# A nanobody against the SEA domain of mouse perlecan

A tryptophan sits in a surface loop of the target, in a site that also takes in a helix and several β-strands. The target is the SEA domain of mouse basement membrane-specific heparan sulfate proteoglycan core protein, also called perlecan, and the binder is a 122-residue nanobody. Every structure and every effect on binding described here is computed, not measured.

Target sequence: QMVYFRALVNFTRSIEYSPQLEDASAKEFREVSEAVVEKLEPEYRKIPGDQIVSVVFIKELDGWVFVELDVGSEGNADGSQIQEVLHTVVSSGSIGPYVTSPWGFKFRRLGT

Starting nanobody: EVQLVESGGGVVQPGGSLRLSCAASGFTISDYNLYWYRQAAGIERELIASILDSGLTFYVDSVKGRFTISRDNSENTMYLQMNSLRAEDTGLYYCASDTTSDFDTIGPPGYWGQGTLVTVSS

Computed backbone of the complex, before any changes:
Amino acid sequence: QMVYFRALVNFTRSIEYSPQLEDASAKEFREVSEAVVEKLEPEYRKIPGDQIVSVVFIKELDGWVFVELDVGSEGNADGSQIQEVLHTVVSSGSIGPYVTSPWGFKFRRLGT
Amino acid sequence: EVQLVESGGGVVQPGGSLRLSCAASGFTISDYNLYWYRQAAGIERELIASILDSGLTFYVDSVKGRFTISRDNSENTMYLQMNSLRAEDTGLYYCASDTTSDFDTIGPPGYWGQGTLVTVSS
């Protein structure tokens, strides 16, 4: 059974905001989404279970860009490992070409 | 009214220790991510440590192994234990918290203390 977690990640001002970032069919959204998936899924293969990462929304305030993403996990319902992997990557300071910060990081289990 | 009040700053010799406190009122600190920032003269305020509502901690490389962030939920207080202090640790230390755990709200950390001064000098 797949369990889902949702996180909010601060990409700082390293992404120039445009309305196309909020459009999942746009190139701008897709580029961010690909960078996130390419960075995180290999890290998630290092822990138990099967994890699938997807970007859900991209939000902006005063040039600060936050990315909301889901991690689906089968075989690892303990959110602490899922959270720790993501937070470690974010705290390392980059995802793809983008600069990240642990400030404003949010993480929760989704219901079902 | 939400308040964060830092205390525990002072003057200390290199190699010394200090414990900073951040007393919170108006909200329950265990529900929120909490942060320590510092600002040295001529430098932008920088995040140095955080403790998430889950208890997961983060430290920048320059303080890792020397500083320990913690919280006491019964006292509604966050701490920063600073050991092996160096001259470059001199600065104003601020505690901060997120305003909400709600995913629909983004922005700067919402609540800030006024800062407590740490001076490391020989």

Numbering runs sequentially along each chain and follows no antibody scheme. In the starting model, binder residues Tyr35, Pro108 and Pro109 gather around the target's tryptophan, Trp103. The nanobody's second binding loop, CDR2, lies against the target helix at Gln83, Glu84, His87 and Ser91, while CDR3 spreads over the strands. Each variant makes one substitution in the incumbent, the best design so far.

## Around the tryptophan loop

Asn33→Leu changes a CDR1 residue that hydrogen-bonds to the backbone of target Phe105. For this variant, predicted binding to the target persists about unchanged. Leu33 rests against target Lys106, and contact with target Trp103 shifts from binder Tyr35 to Tyr37 and Leu47. The new packing may roughly repay the lost hydrogen bond. The incumbent keeps Asn33.

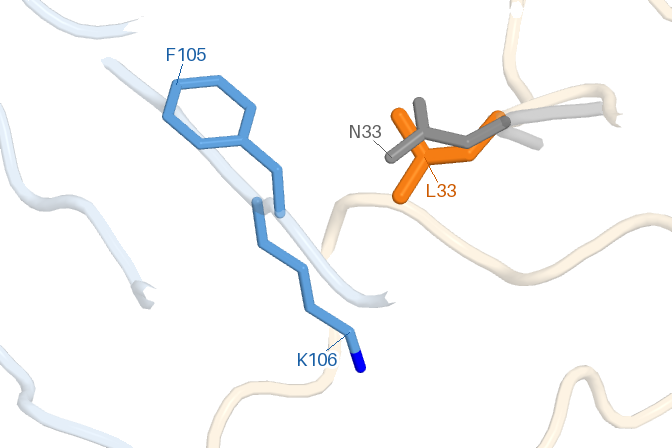
Asn33→Leu beside target Phe105 and Lys106, with the old side chain in gray, the new one in orange and target residues in blue. In every panel, a dashed line is a polar contact in that particular model; the text counts only contacts that most of the models share.

The binder is altered by Pro108→Arg, at a CDR3 position whose ring lies against target Trp103. Its modelled grip on the target is thereby kept much as it was. The arginine runs along target Leu61, Asp62, Trp64 and Phe66 and hydrogen-bonds to the backbones of Leu61 and Trp64. Immobilizing and desolvating a long, charged side chain may cost about as much as these contacts return. Pro108 stays.

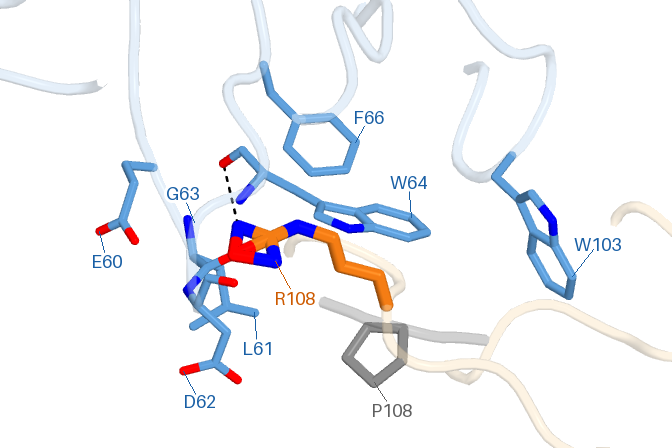
Pro108→Arg with target residues Glu60 through Trp64, Phe66 and Trp103.

## CDR2 and the helix

Leu56→Lys replaces a CDR2 side chain that lies across Gln83, Glu84 and His87 of the target helix. In comparison to the incumbent, the binder carrying it shows a large loss of predicted affinity. The model cannot place this variant reliably, so its contacts are unknown. A lysine near Glu84 might look attractive, but the result suggests that leucine's nonpolar packing matters more than a possible charge pair. Leu56 is retained.

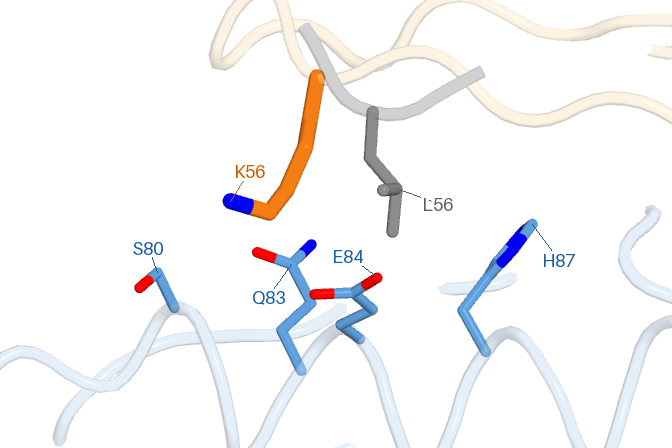
Leu56→Lys with target Ser80, Gln83, Glu84 and His87.

Phe58→Tyr adds a hydroxyl to a CDR2 ring that touches target His87, Ser91 and Pro102. The variant's computed affinity, compared with that of the incumbent, is higher. Tyr58 stays against Ser91 and Pro102, leaves His87 and makes no new hydrogen bond, so the contacts do not explain the gain. A ring with a polar edge may simply suit this partly polar spot. The variant becomes the incumbent.

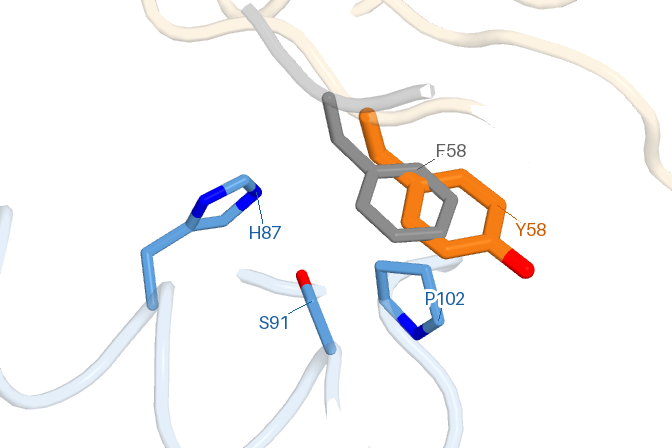
Phe58→Tyr with target His87, Ser91 and Pro102.

## CDR3 across the strands

Ile106→Leu moves the branch point of a CDR3 side chain nestled among target Leu8, Lys59, Glu60, Leu61 and Phe66. Expected affinity after the substitution is reduced. Leu106 keeps these neighbors except Glu60. Farther away, binder Tyr35 loses target Trp103 and Gly104, and binder Leu47 loses Pro102, although binder Tyr37 and Phe103 gain hydrogen bonds. The altered shape may seat the nanobody less well against the tryptophan loop. Ile106 stays.

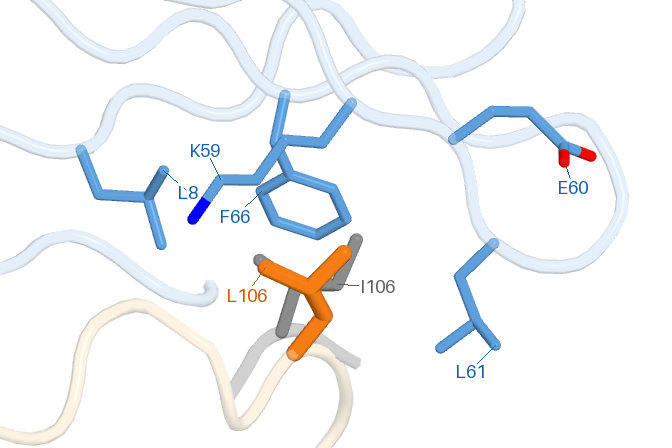
Ile106→Leu among target Leu8, Lys59, Glu60, Leu61 and Phe66.

Gly107→Tyr puts a ring on the next CDR3 residue, which only grazes target Leu61, Phe66 and Trp103. According to the structural model, the substitution greatly decreases binding. The tyrosine merely brushes target Leu61, Phe66 and Gly104. Among other shifts, binder Leu56 parts from target Glu84, and binder Phe103 from Glu68. Glycine probably permits a backbone shape or close approach that a bulky residue cannot, and the incumbent keeps it.

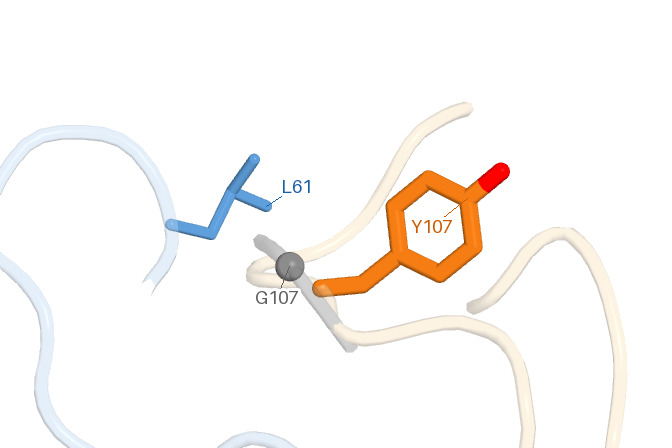
Gly107→Tyr beside target Leu61.

Thr99→Pro alters a CDR3 residue with no lasting contact to the target. For this variant, binding is predicted to improve. The backbone of Pro99 accepts a hydrogen bond from target Lys106, and the backbone of binder Phe103 gains one with target Lys59. The likely benefit is a loop whose main chain is better placed against the strands. Pro99 joins Tyr58 in the incumbent.

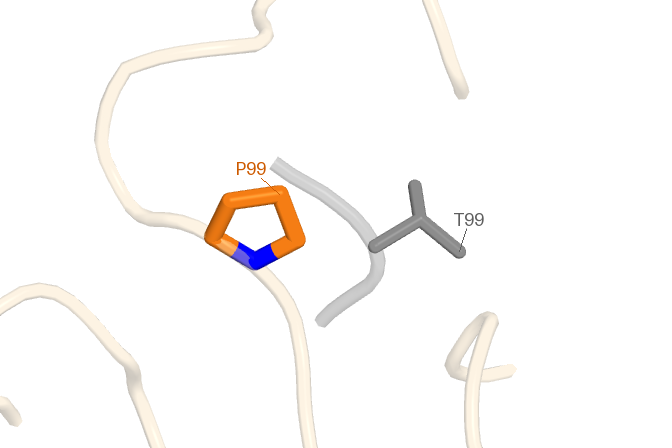
Thr99→Pro, with the old binder laid onto the new pose and no target residue close enough to be drawn.

The binder is next altered by Ile106→Pro, at the CDR3 position that meets target Leu8, Lys59, Glu60, Leu61 and Phe66. Its predicted grip is kept about as it was. Pro106 touches only Lys59 and Phe66, while binder Leu47 regains target Pro102. Proline makes less contact than leucine does here yet is better tolerated, perhaps because it leaves binder Tyr35 seated on the tryptophan loop. The incumbent retains Ile106.

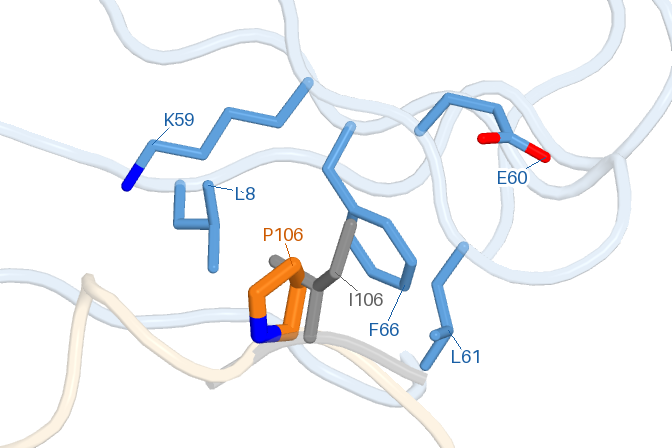
Ile106→Pro among target Leu8, Lys59, Glu60, Leu61 and Phe66.

## The helix face and the Lys106 strand

Leu56→Val shortens the CDR2 side chain that spans target Gln83, Glu84 and His87. In comparison to the incumbent, the binder carrying valine shows a large loss of modelled affinity. Val56 reaches only His87. Nonpolar character alone appears insufficient, and the position probably also needs the length to cover Gln83 and Glu84. Leu56 stays.

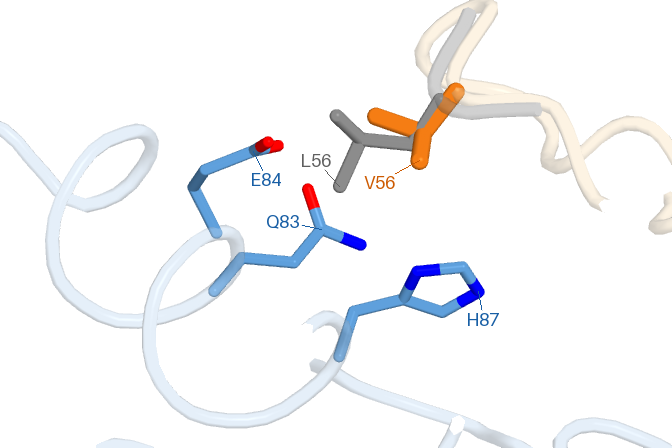
Leu56→Val with target Gln83, Glu84 and His87.

Thr100→Ser removes a methyl group from a CDR3 residue in faint contact with target Lys106. The variant's predicted affinity, compared with that of the incumbent, is higher. Ser100 forms a main-chain hydrogen bond with the backbone of target Phe107, and binder Ser101 settles against target Arg108. Losing the branch plausibly lets the loop lie closer to this strand. Ser100 is carried forward.

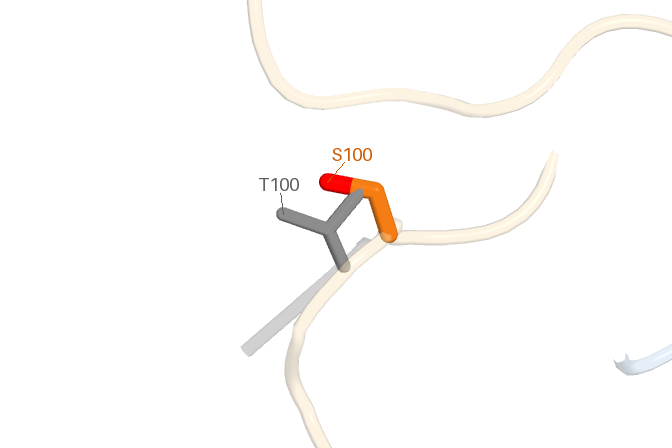
Thr100→Ser, with no target residue near enough to be drawn.

Thr105→Asp places a negative charge on a CDR3 residue whose backbone hydrogen-bonds to target Lys106. Computed affinity after the substitution is improved. The backbone bond remains, binder Asp104 recovers a salt bridge to target Lys59 seen in the starting model, and binder Pro108 meets target Trp64. Meanwhile, binder Asp98 and Asp102 lose their links to Lys106. Asp105 forms no salt bridge itself, so the benefit may come from a resettled loop or a general attraction to the nearby lysines. Asp105 enters the incumbent.

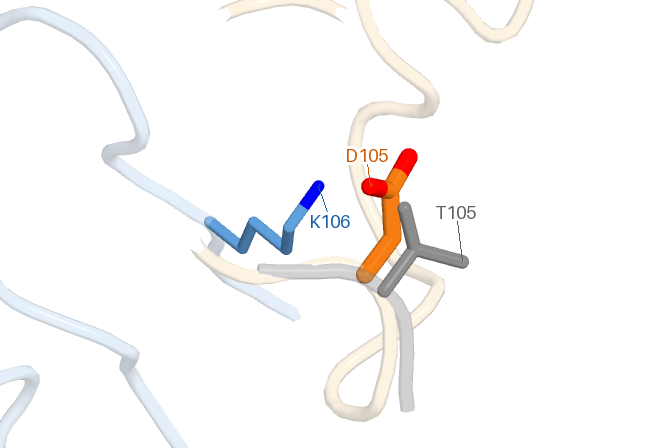
Thr105→Asp beside target Lys106.

## Polar groups along the helix and strand

Ser54→Asp changes a CDR2 residue that hydrogen-bonds to target Gln83. According to the structural model, the substitution sharply decreases binding. Asp54 hardly reaches Gln83, and CDR3 loses contacts too: Ser101 with target Arg108, Asp104 with Lys59, and Ile106 with Leu61. A carboxylate cannot donate a hydrogen bond as a hydroxyl can, and it may also be repelled by nearby target Glu84. Ser54 is retained.

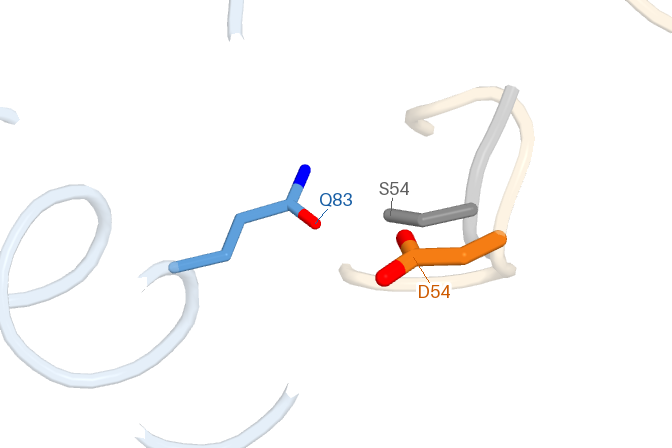
Ser54→Asp beside target Gln83.

Tyr58→His exchanges the CDR2 ring that rests on target Ser91 and Pro102 for a smaller one. For this variant, modelled binding persists essentially unchanged. His58 touches Ser91 and hydrogen-bonds to its backbone, while binder Tyr35 takes up contact with Pro102. This fits the idea that a ring bearing a polar group suits the position. Tyr58 stays.

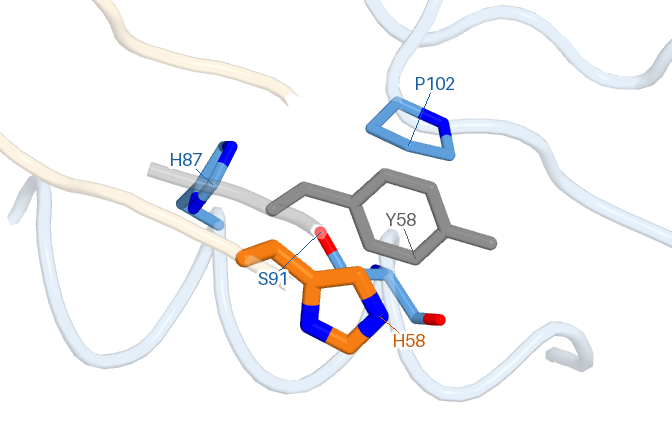
Tyr58→His with target His87, Ser91 and Pro102.

The binder is altered by Pro99→Asp, where the CDR3 backbone hydrogen-bonds to target Lys106. Its expected grip stays much as it was. Asp99 preserves that bond. Binder Ser100 and Ser101 lose target Phe107 and Arg108, possibly offset by a restored backbone bond from binder Asp102 to Lys106. Since such different residues fare alike, backbone placement seems to matter more than the proline ring itself. The incumbent keeps Pro99.

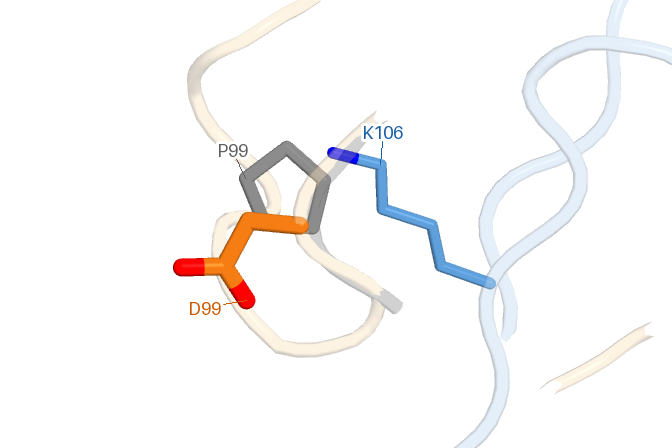
Pro99→Asp beside target Lys106.

Leu56→Tyr brings an aromatic ring to the CDR2 position covering target Gln83, Glu84 and His87. In comparison to the incumbent, the binder carrying it shows a loss of predicted affinity, though a milder one than with lysine or valine. Tyr56 lies against Gln83 and Glu84 and hydrogen-bonds to Glu84 and the backbone of target Ser80, but it leaves His87. Binder Asp104 also loses target Lys59, and binder Pro109 loses Trp103. The added hydrogen bonds apparently cannot replace leucine's fit across the helix, and Leu56 stays.

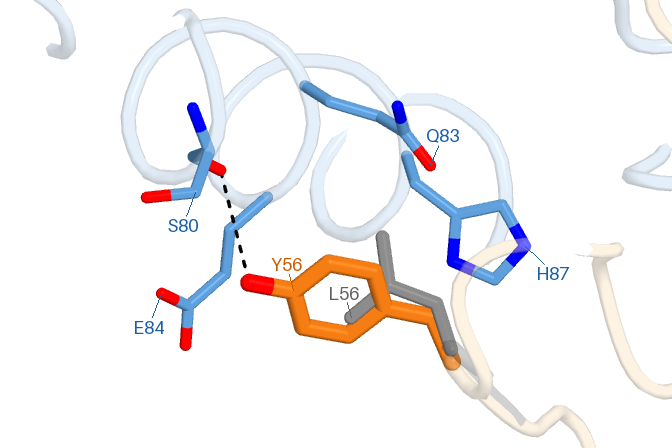
Leu56→Tyr with target Ser80, Gln83, Glu84 and His87.

## The whole interface

The best design carries Phe58→Tyr, Thr99→Pro, Thr100→Ser and Thr105→Asp. It is predicted to bind far better than the starting nanobody, and its interface is modelled with confidence.

Final nanobody: EVQLVESGGGVVQPGGSLRLSCAASGFTISDYNLYWYRQAAGIERELIASILDSGLTYYVDSVKGRFTISRDNSENTMYLQMNSLRAEDTGLYYCASDPSSDFDDIGPPGYWGQGTLVTVSS

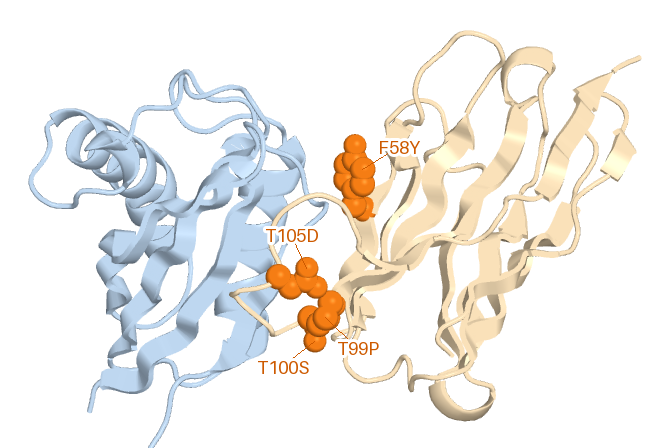
The whole final complex, with the target in pale blue, the binder in pale orange and the side chains that differ from the start as orange spheres.

Along the target helix, the predictions favor a small hydrogen-bonding residue at binder position 54 and a ring with a polar group, tyrosine or histidine, at 58. Between them, position 56 does best with leucine, which spans target Gln83, Glu84 and His87. Binder Tyr35, Leu47, Pro108 and Pro109 surround target Trp103, while the hydrophobic Phe103 and Ile106 cover the strands, although no variant tests Phe103 itself.

In CDR3, the predictions favor residues that let the backbone hydrogen-bond to the target strand bearing Lys106 and Phe107: proline or aspartate at 99 and serine at 100. They also favor aspartate at 105, beside the salt bridge from binder Asp104 to target Lys59, and glycine at 107. They argue against a charged, shorter or aromatic replacement at 56, aspartate at 54, leucine at 106 and a bulky ring at 107. Extra contacts alone do not promise better predicted binding, so each substitution is best judged by how the whole nanobody sits on helix, loop and strands together.